# How a nanobody's edits play out on a helix-turn-helix target

## The starting design

What is the target, and what is set against it? The target is a helix-turn-helix XRE-family like protein, and the chain used here may be one domain of a longer one. Proteins with this fold commonly bind DNA.

Target sequence: MNKRKSCVTYLYQDSLARRMKELGVSRSELATMTGLSPCTILTACNGRPVSVRTIAKILEHLQVDPSEEDDYWGIDPV

The binder is a nanobody, a single antibody domain that usually holds its target through three loops, CDR1, CDR2 and CDR3. Its residues are numbered sequentially along the chain shown, not by an antibody scheme.

Starting binder sequence: DVQLVESGGGLVQPGGSLRLSCAASESISSFKLMAWYRQGPGEQRELVAVIRSGGETKYADSVKGRFTISRDNAKNMVYLLMSNLRPEDTAVYYCNRGIYEPWGQGTQVTVSS

The predicted pose of the binder on its target:
């Protein structure tokens, strides 16, 4: 039953910025840590649509506790 | 593990209205997002409406202006008020706090003359 909906997913800018500041991680360092392109990191950090896989990878490398992930990303209908 | 139970579906004529309810087993006040989805016969589940903890709502273009999502934190309830219903709104409707499994049984809405 794994079905994708007509929707977009994104990271909340304020939550992401706060976590990066807590860890002292720049956008460039985040790209290196995750292996994602700088373009993808910029898109994510600006709150623009990115895939769930991209979100998961970023949150993993920012050591976000699984119980707190709901505070970091959202979903909107298209 | 939050349990979400949908109710309020039924058979309604085109142009009619229904209000769906989603009862949560835990407090929903801390959830950043609650959502309604629907799945028509032979179709993929689609996101219909979301409501954020701050009260912001968004809707799929297909239901914009006809459906209203709301929440009542004191009662641990999320609602979907559906107006001016059309046959293409026929589906099983589900609520969720994101896209997390497991999904509830949903509530059937059938719009037919």
């Amino acid at each position: 039953m794994n079905k994708r909906k007509s929707c977009v997913t994104y990271l909340y800018q304020d939550s992401l910025a706060r976590r990066m500041k807590e860890l002292g991680v720049s956008r460039s360092e985040l790209a290196t840590m995750t292996g994602l392109s700088p373009c993808t990191i910029l898109t994510a950090c600006n709150g623009r649509p990115v895939s769930v896989r991209t979100i998961a990878k970023i949150l993993e490398h920012l050591q976000v506790d699984p119980s707190e992930e709901d505070d970091y990303w959202g979903i909107d209908p298209v | 593990d939050v349990q979400l139970v949908e109710s309020g579906g039924g058979l309604v004529q085109p142009g009619g209205s229904l209000r769906l309810s989603c009862a949560a087993s835990e407090s929903i006040s801390s959830f950043k997002l609650m959502a309604w989805y629907r799945q028509g016969p032979g179709e993929q589940r689609e996101l219909v409406a979301v409501i954020r903890s701050g009260g912001e709502t968004k809707y799929a273009d297909s239901v914009k202006g006809r459906f209203t999502i709301s929440r009542d934190n004191a009662k641990n309830m999320v609602y979907l008020l559906m107006s001016n219903l059309r046959p293409e709104d026929t589906a099983v409707y589900y609520c969720n706090r994101g896209i997390y499994e497991p999904w509830g049984q949903g509530t059937q809405v059938t719009v037919s003359s």

How does the starting design sit? It covers a patch rich in acids, with target Asp14, Glu69, Asp70 and Asp71 in helices and Asp76 in a strand. Beside them lie target Tyr10, Trp73, Ile75 and Pro77. In CDR1, binder Lys32 touches Asp71 and Leu33 touches Ile75. In CDR2, Val50 rests on Pro77, while Arg52 and Lys58 both form salt bridges with Asp76, and Arg52 also hydrogen-bonds to Tyr10. In CDR3, Arg97 pairs with Asp70, which Tyr100 also touches. Framework residue Leu47 adds greasy contact with Cys7, Ile75 and Pro77.

How far can all this be trusted? Both the structures and the outcomes below are computed, not measured, and real binding may differ.

## E56D + Y59T

What if CDR2 takes a shorter acid at 56 and a smaller polar residue at 59? Predicted binding is improved, and this mutant becomes the current lead. The contacts don't explain why: residue 56 has no steady contact before or after, and residue 59 only grazes target Pro77 either way. Elsewhere, Lys32 gains a salt bridge with target Asp14, while Leu47 loses Cys7 and Arg52 loses a hydrogen bond to the backbone of Ile75. The two edits come together, so neither earns the credit.

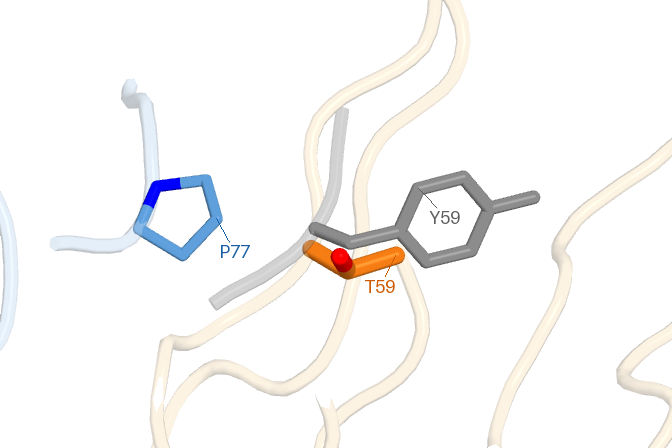
Close-up of Y59T, with the old side chain gray, the new one orange and target Pro77 blue. Only one of the repeated predictions is pictured each time, with dashes for its possible hydrogen bonds; a bond that most other predictions lack is treated as absent in the text.

## R97N

What if the CDR3 arginine at 97 becomes asparagine? Predicted binding is greatly reduced, and the current lead stays. Arg97 forms a salt bridge with target Asp70. Asparagine is polar but uncharged, so the loss of that charge pairing probably matters. The model finds no placement of this mutant it can trust, so its new contacts can't be read.

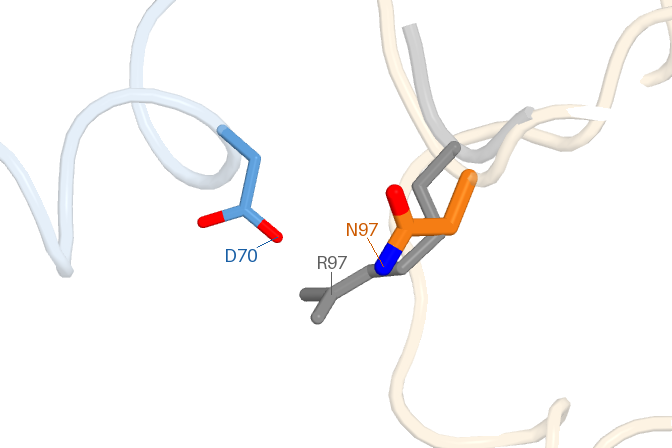
Close-up of R97N, the mutant laid onto the earlier design's pose, with target Asp70.

## K32E + R52L + Y100S

What if one mutant changes all three loops, with glutamate at 32, leucine at 52 and serine at 100? Predicted binding drops far below that of the current lead, which is kept. Lys32 pairs with target Asp14 and touches Tyr12 and Asp71; Arg52 pairs with Asp76 and hydrogen-bonds to Tyr10; Tyr100 lies against Asp70 and hydrogen-bonds to its backbone. No reliable pose replaces these contacts. Placing an acid among acids and removing a second positive charge plausibly hurts, but the three edits can't be separated.

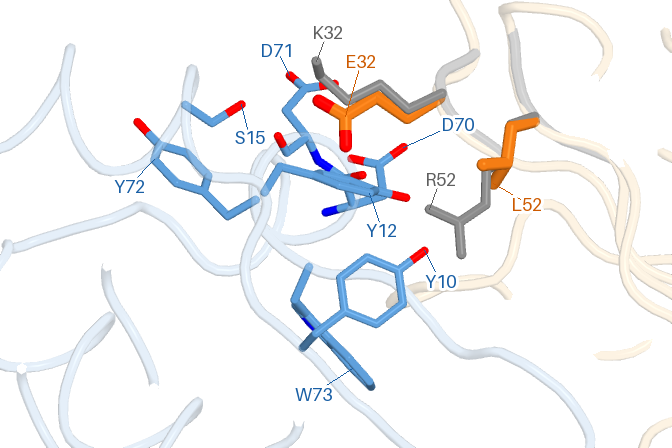
Close-up of K32E and R52L, the mutant laid onto the earlier design's pose, with target Tyr10, Tyr12, Ser15, Asp70, Asp71, Tyr72 and Trp73.

## K32L + T59Y + Y100H

What if leucine replaces Lys32, tyrosine returns at 59 and histidine replaces Tyr100? Predicted binding is reduced, though not drastically, and the current lead is unchanged. Leu32 still touches target Tyr12 and Asp71, but it can't keep the salt bridge with Asp14, a likely part of the cost. His100 holds on to Asp70 and adds Trp73, and Tyr59 still only grazes Pro77. Elsewhere, Leu47 regains Cys7 while binder Asp61 loses its contact with Val78. The blame can't be divided among the edits.

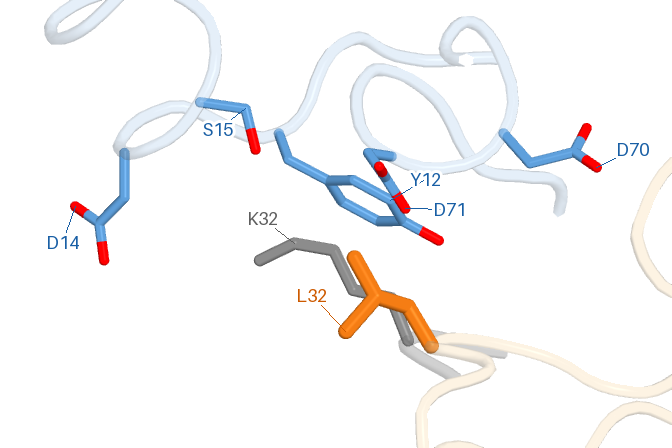
Close-up of K32L, with target Tyr12, Asp14, Ser15, Asp70 and Asp71.

## L33F + V50A

What if the greasy residues change size, with a larger phenylalanine at 33 and a smaller alanine at 50? Predicted binding is greatly reduced, and the current lead stands. Leu33 touches target Ile75 and Val50 touches Pro77. Both edits keep the surface nonpolar, so a poorer fit is a reasonable guess, but no trustworthy pose shows it, and either edit could be responsible.

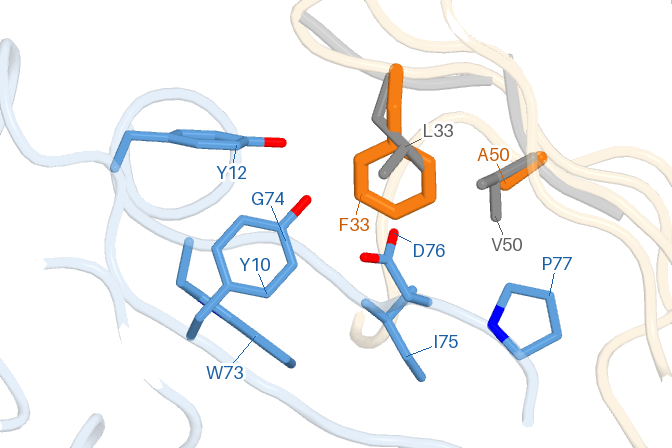
Close-up of L33F and V50A, the mutant laid onto the earlier design's pose, with target Tyr10, Tyr12, Trp73, Gly74, Ile75, Asp76 and Pro77.

## S53K + I99R + E101G

What if CDR2 gains a lysine at 53, while CDR3 gains an arginine at 99 and swaps its glutamate at 101 for glycine? Predicted binding is improved, and this mutant is the new current lead. The visible change is at 99. Ile99 touches only target Trp73, whereas Arg99 keeps Trp73, adds a salt bridge with Asp70 and hydrogen-bonds to the backbone of Pro66. Residues 53 and 101 make no steady contact before or after. All three edits make the binder more positive, which probably suits this acidic patch, but their shares remain unknown.

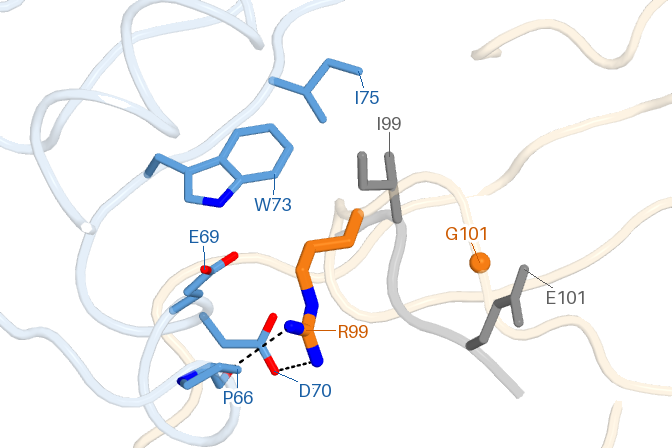
Close-up of I99R and E101G, with target Pro66, Glu69, Asp70, Trp73 and Ile75.

## K32L + R52K + R99L

What if leucines replace Lys32 and Arg99 while lysine replaces Arg52? Predicted binding is greatly reduced, so nothing is carried forward. The binder settles in a different pose. Leu32 now lies against target Val52, Ile55, Ala56, Glu69 and Trp73, and Lys52 hydrogen-bonds to the backbones of Asp70 and Trp73 instead of meeting Tyr10 and Asp76. Leu99 has no steady contact. Two positive charges are gone, which may loosen the original arrangement, but the edits arrive together.

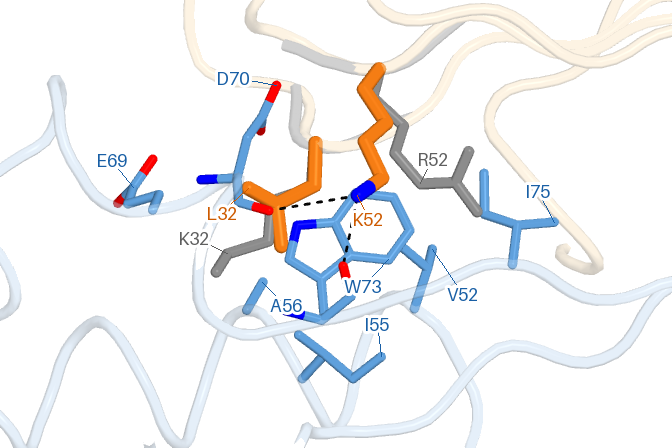
Close-up of K32L and R52K, the old binder laid onto the new pose, with target Val52, Ile55, Ala56, Glu69, Asp70, Trp73 and Ile75.

## G54N

What if the CDR2 glycine at 54 becomes asparagine? Predicted binding is essentially unchanged, and the current lead is kept. Neither residue has a steady contact with the target, which fits the flat result.

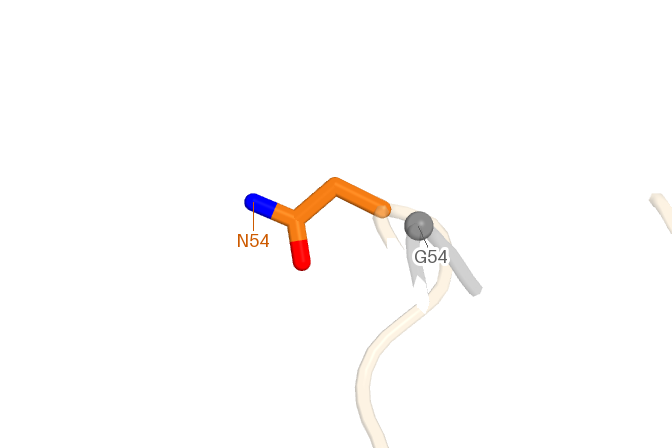
Close-up of G54N, where no target residue is close enough to be drawn.

## Y100R

What if the CDR3 tyrosine at 100 becomes arginine? Predicted binding is improved, and the mutant takes over as the current lead. By this stage Tyr100 has no steady contact. Arg100 makes only a slight one, with target Glu69, where opposite charges may help. Arg52 also gains contact with Tyr10. Because this edit stands alone, the predicted gain belongs to it, even if such a faint contact explains it only in part.

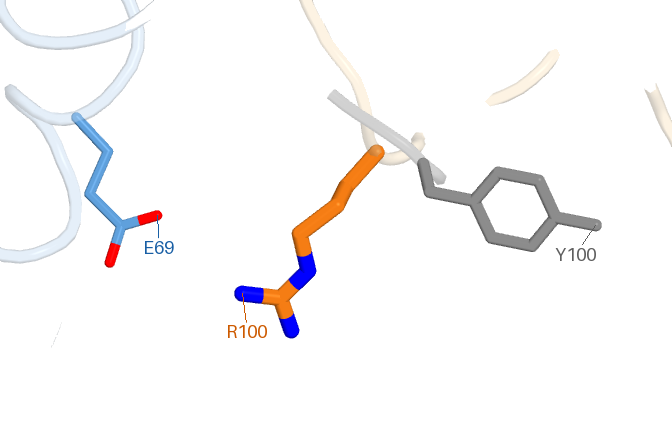
Close-up of Y100R, with target Glu69.

## L33R + R52A + K58E

What if Leu33 becomes arginine, Arg52 becomes alanine and Lys58 becomes glutamate? Predicted binding is greatly reduced, and the current lead remains. Leu33 lightly touches target Tyr10, Tyr12, Gly74 and Ile75, while Arg52 and Lys58 both pair with Asp76. The mutant removes one positive partner of that aspartate and turns the other negative, so repulsion is a likely factor. No dependable pose emerges, and the edits can't be told apart.

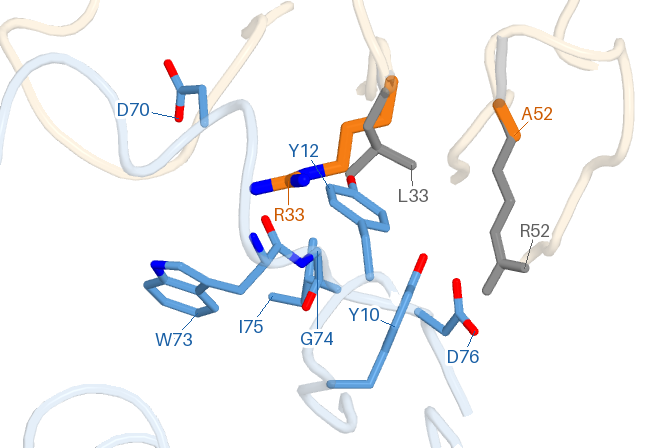
Close-up of L33R and R52A, the mutant laid onto the earlier design's pose, with target Tyr10, Tyr12, Asp70, Trp73, Gly74, Ile75 and Asp76.

## R52I + G98D

What if isoleucine replaces Arg52 while CDR3 gains an aspartate at 98? Predicted binding falls steeply, and the current lead holds. Arg52 pairs with target Asp76 and meets Tyr10; isoleucine can offer neither charge nor hydrogen bond. Gly98 has no steady contact, but a new acid near an acidic surface could also do harm. The model gives no firm pose to decide between them.

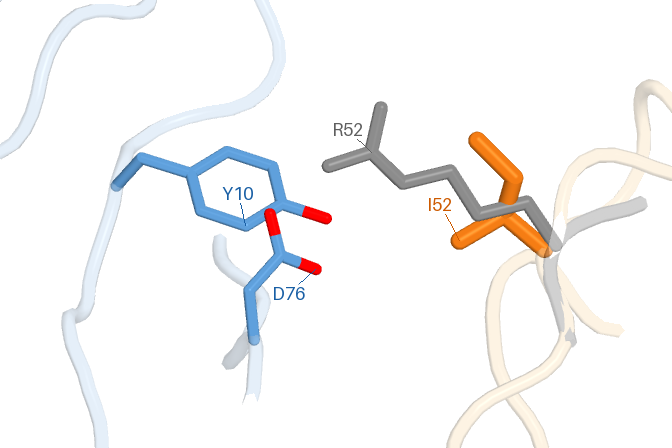
Close-up of R52I, the mutant laid onto the earlier design's pose, with target Tyr10 and Asp76.

## K32V + V50K + R99V

What if valine replaces both Lys32 and Arg99, and lysine replaces Val50? Predicted binding is greatly reduced, leaving the current lead in place. Lys32 pairs with target Asp14, Val50 rests on Pro77, and Arg99 now lies against Trp73 and Ile75. The mutant loses charge at two contact positions and puts it at a greasy one, a plausible mismatch. Its pose is too uncertain to show which edit matters most.

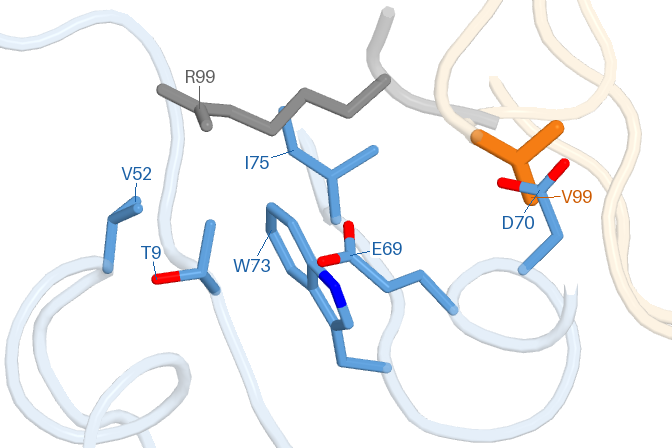
Close-up of R99V, the mutant laid onto the earlier design's pose, with target Thr9, Val52, Glu69, Asp70, Trp73 and Ile75.

## R52M + R97S + G98A

What if methionine replaces Arg52, serine replaces Arg97 and alanine replaces Gly98? Predicted binding is again greatly reduced, and the current lead is untouched. Arg52 pairs with target Asp76, and Arg97 with both Asp70 and Asp71. Neither replacement carries a charge, so losing those salt bridges is the likeliest trouble. R97N alone is already very costly, so R97S may well contribute, but this mutant doesn't prove it.

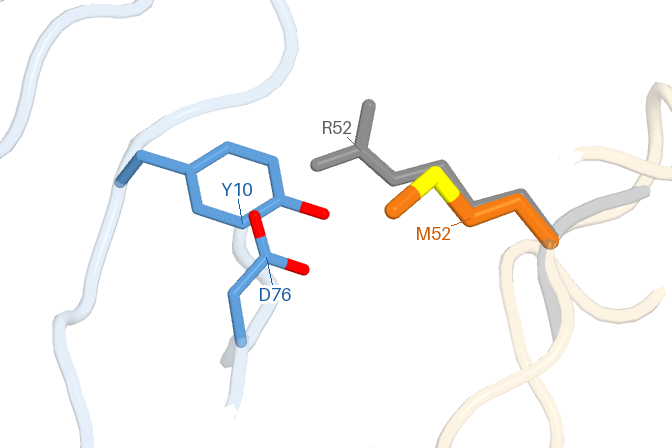
Close-up of R52M, the mutant laid onto the earlier design's pose, with target Tyr10 and Asp76.

## K32V + K58D

What if Lys32 becomes valine and Lys58 becomes aspartate? Predicted binding is greatly reduced, and the current lead stays. Lys32 pairs with target Asp14; Lys58 pairs with Asp76 and touches Pro77. An aspartate facing Asp76 would probably be repelled, while valine simply lacks charge. With no confident placement, the two effects stay entangled.

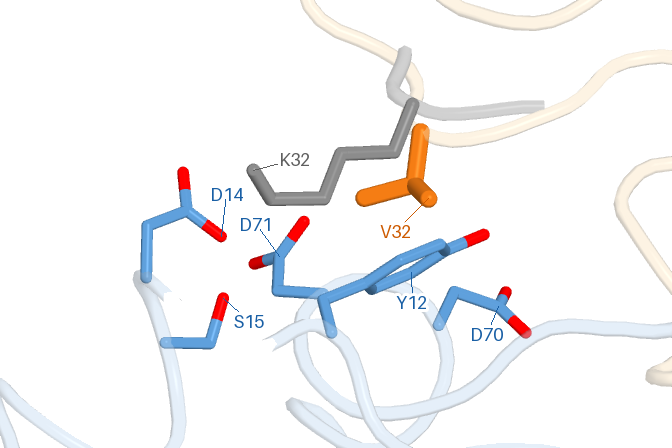
Close-up of K32V, the mutant laid onto the earlier design's pose, with target Tyr12, Asp14, Ser15, Asp70 and Asp71.

## R52K

What if Arg52 becomes lysine, with nothing else changed? Predicted binding is about the same, so the current lead is retained. Lys52 keeps both the hydrogen bond to target Tyr10 and the salt bridge with Asp76, losing only some packing on Tyr10. The retained positive charge probably accounts for the tolerance. Elsewhere, Arg97 loses its salt bridge with Asp70, with no clear effect on the outcome.

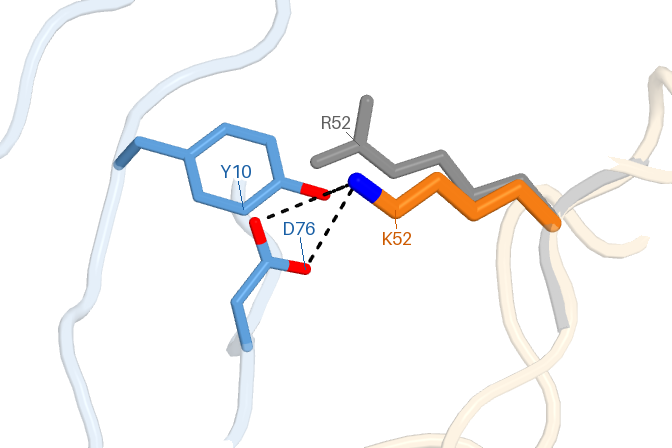
Close-up of R52K, with target Tyr10 and Asp76.

## K58N

What if Lys58 alone becomes asparagine? Predicted binding is reduced, and the current lead stays. Asn58 still touches target Pro77 but loses Asp76, both the contact and the salt bridge. The missing positive charge is the likely reason.

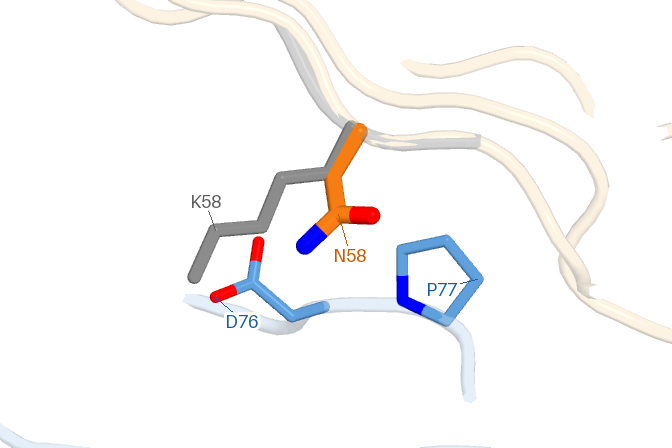
Close-up of K58N, with target Asp76 and Pro77.

## R52D + R99W

What if Arg52 becomes aspartate and Arg99 becomes tryptophan? Predicted binding is greatly reduced, and the current lead is kept. Trp99 still lies against target Trp73 and Ile75 and adds Glu69, but Asp52 has no steady contact, and Arg97 loses its salt bridge with Asp71. An acid at 52 would probably be repelled by Asp76. That makes R52D the stronger suspect, though not a proven one.

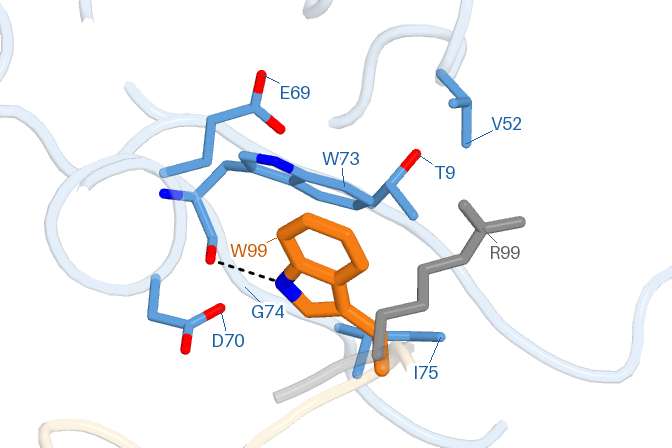
Close-up of R99W, with target Thr9, Val52, Glu69, Asp70, Trp73, Gly74 and Ile75.

## K32M + R99Y + R100N

What if methionine, tyrosine and asparagine replace the positive residues at 32, 99 and 100? Predicted binding is greatly reduced, and the current lead survives. The binder shifts to a different pose, with Met32 against target Ala56, Glu69 and Trp73, and Tyr99 against target Val52 and Arg53. Asn100 has no steady contact. Three lost positive charges may explain the shift, but not which loss counts most.

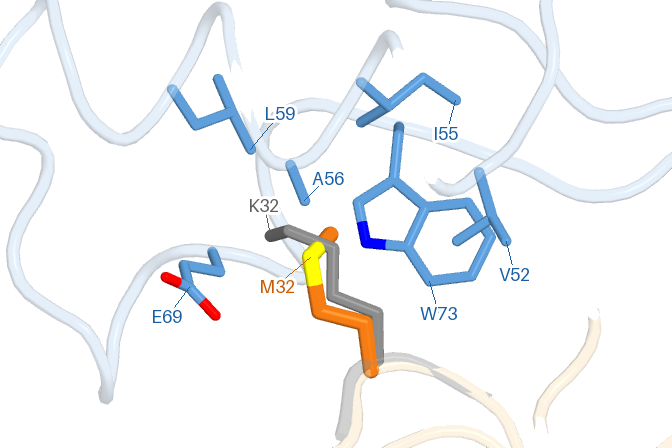
Close-up of K32M, the old binder laid onto the new pose, with target Val52, Ile55, Ala56, Leu59, Glu69 and Trp73.

## The best design

Which design comes out on top? It is the mutant completed by Y100R, which also carries E56D, Y59T, S53K, I99R and E101G. Its predicted binding is greatly improved over the starting design, and its modelled interface is held with moderate confidence.

Best binder sequence: DVQLVESGGGLVQPGGSLRLSCAASESISSFKLMAWYRQGPGEQRELVAVIRKGGDTKTADSVKGRFTISRDNAKNMVYLLMSNLRPEDTAVYYCNRGRRGPWGQGTQVTVSS

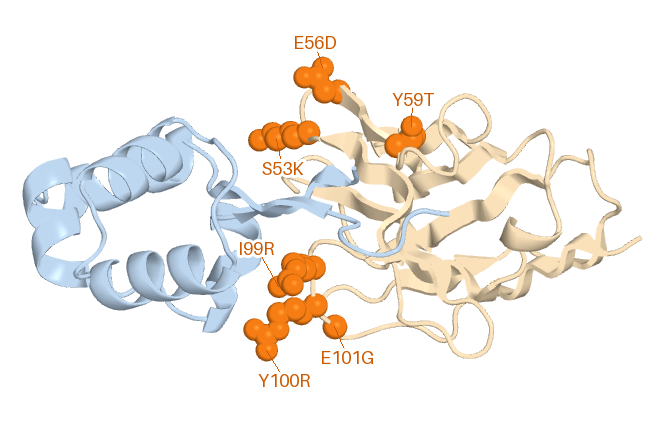
The whole complex, with the target pale blue, the binder pale orange and the side chains that differ from the start as orange spheres.

## What this target wants from a binder

Which positions carry the interface? The predictions favor positive side chains facing the target's acids. Arg97, beside Asp70 and Asp71, has the clearest support, since R97N alone is very costly. Lys58 should stay positive for Asp76, as K58N alone also weakens predicted binding. At 52, arginine and lysine serve about equally well; every uncharged or acidic replacement sits in a much weaker mutant, though always with other edits.

What about 32, 99 and 100? Lysine at 32 looks valuable for Asp14, but its replacements are never tested alone. Arginine at 99 arrives with a gain, and all its replacements appear in much weaker mutants, again in company. Arginine at 100 is favored on its own evidence.

Where does grease belong? Val50 against Pro77 and Leu33 near Ile75 are best left alone, though their edits too are tested only in combination. Leu47, against Ile75, Asp76 and Pro77, and Asp61, against Val78, also hold the modelled interface, but neither is ever changed.

What should be avoided? Chiefly, new acids facing this acidic patch, and the loss of several positive charges at once. Position 54 has no steady contact and tolerates asparagine, so it offers little leverage by that route.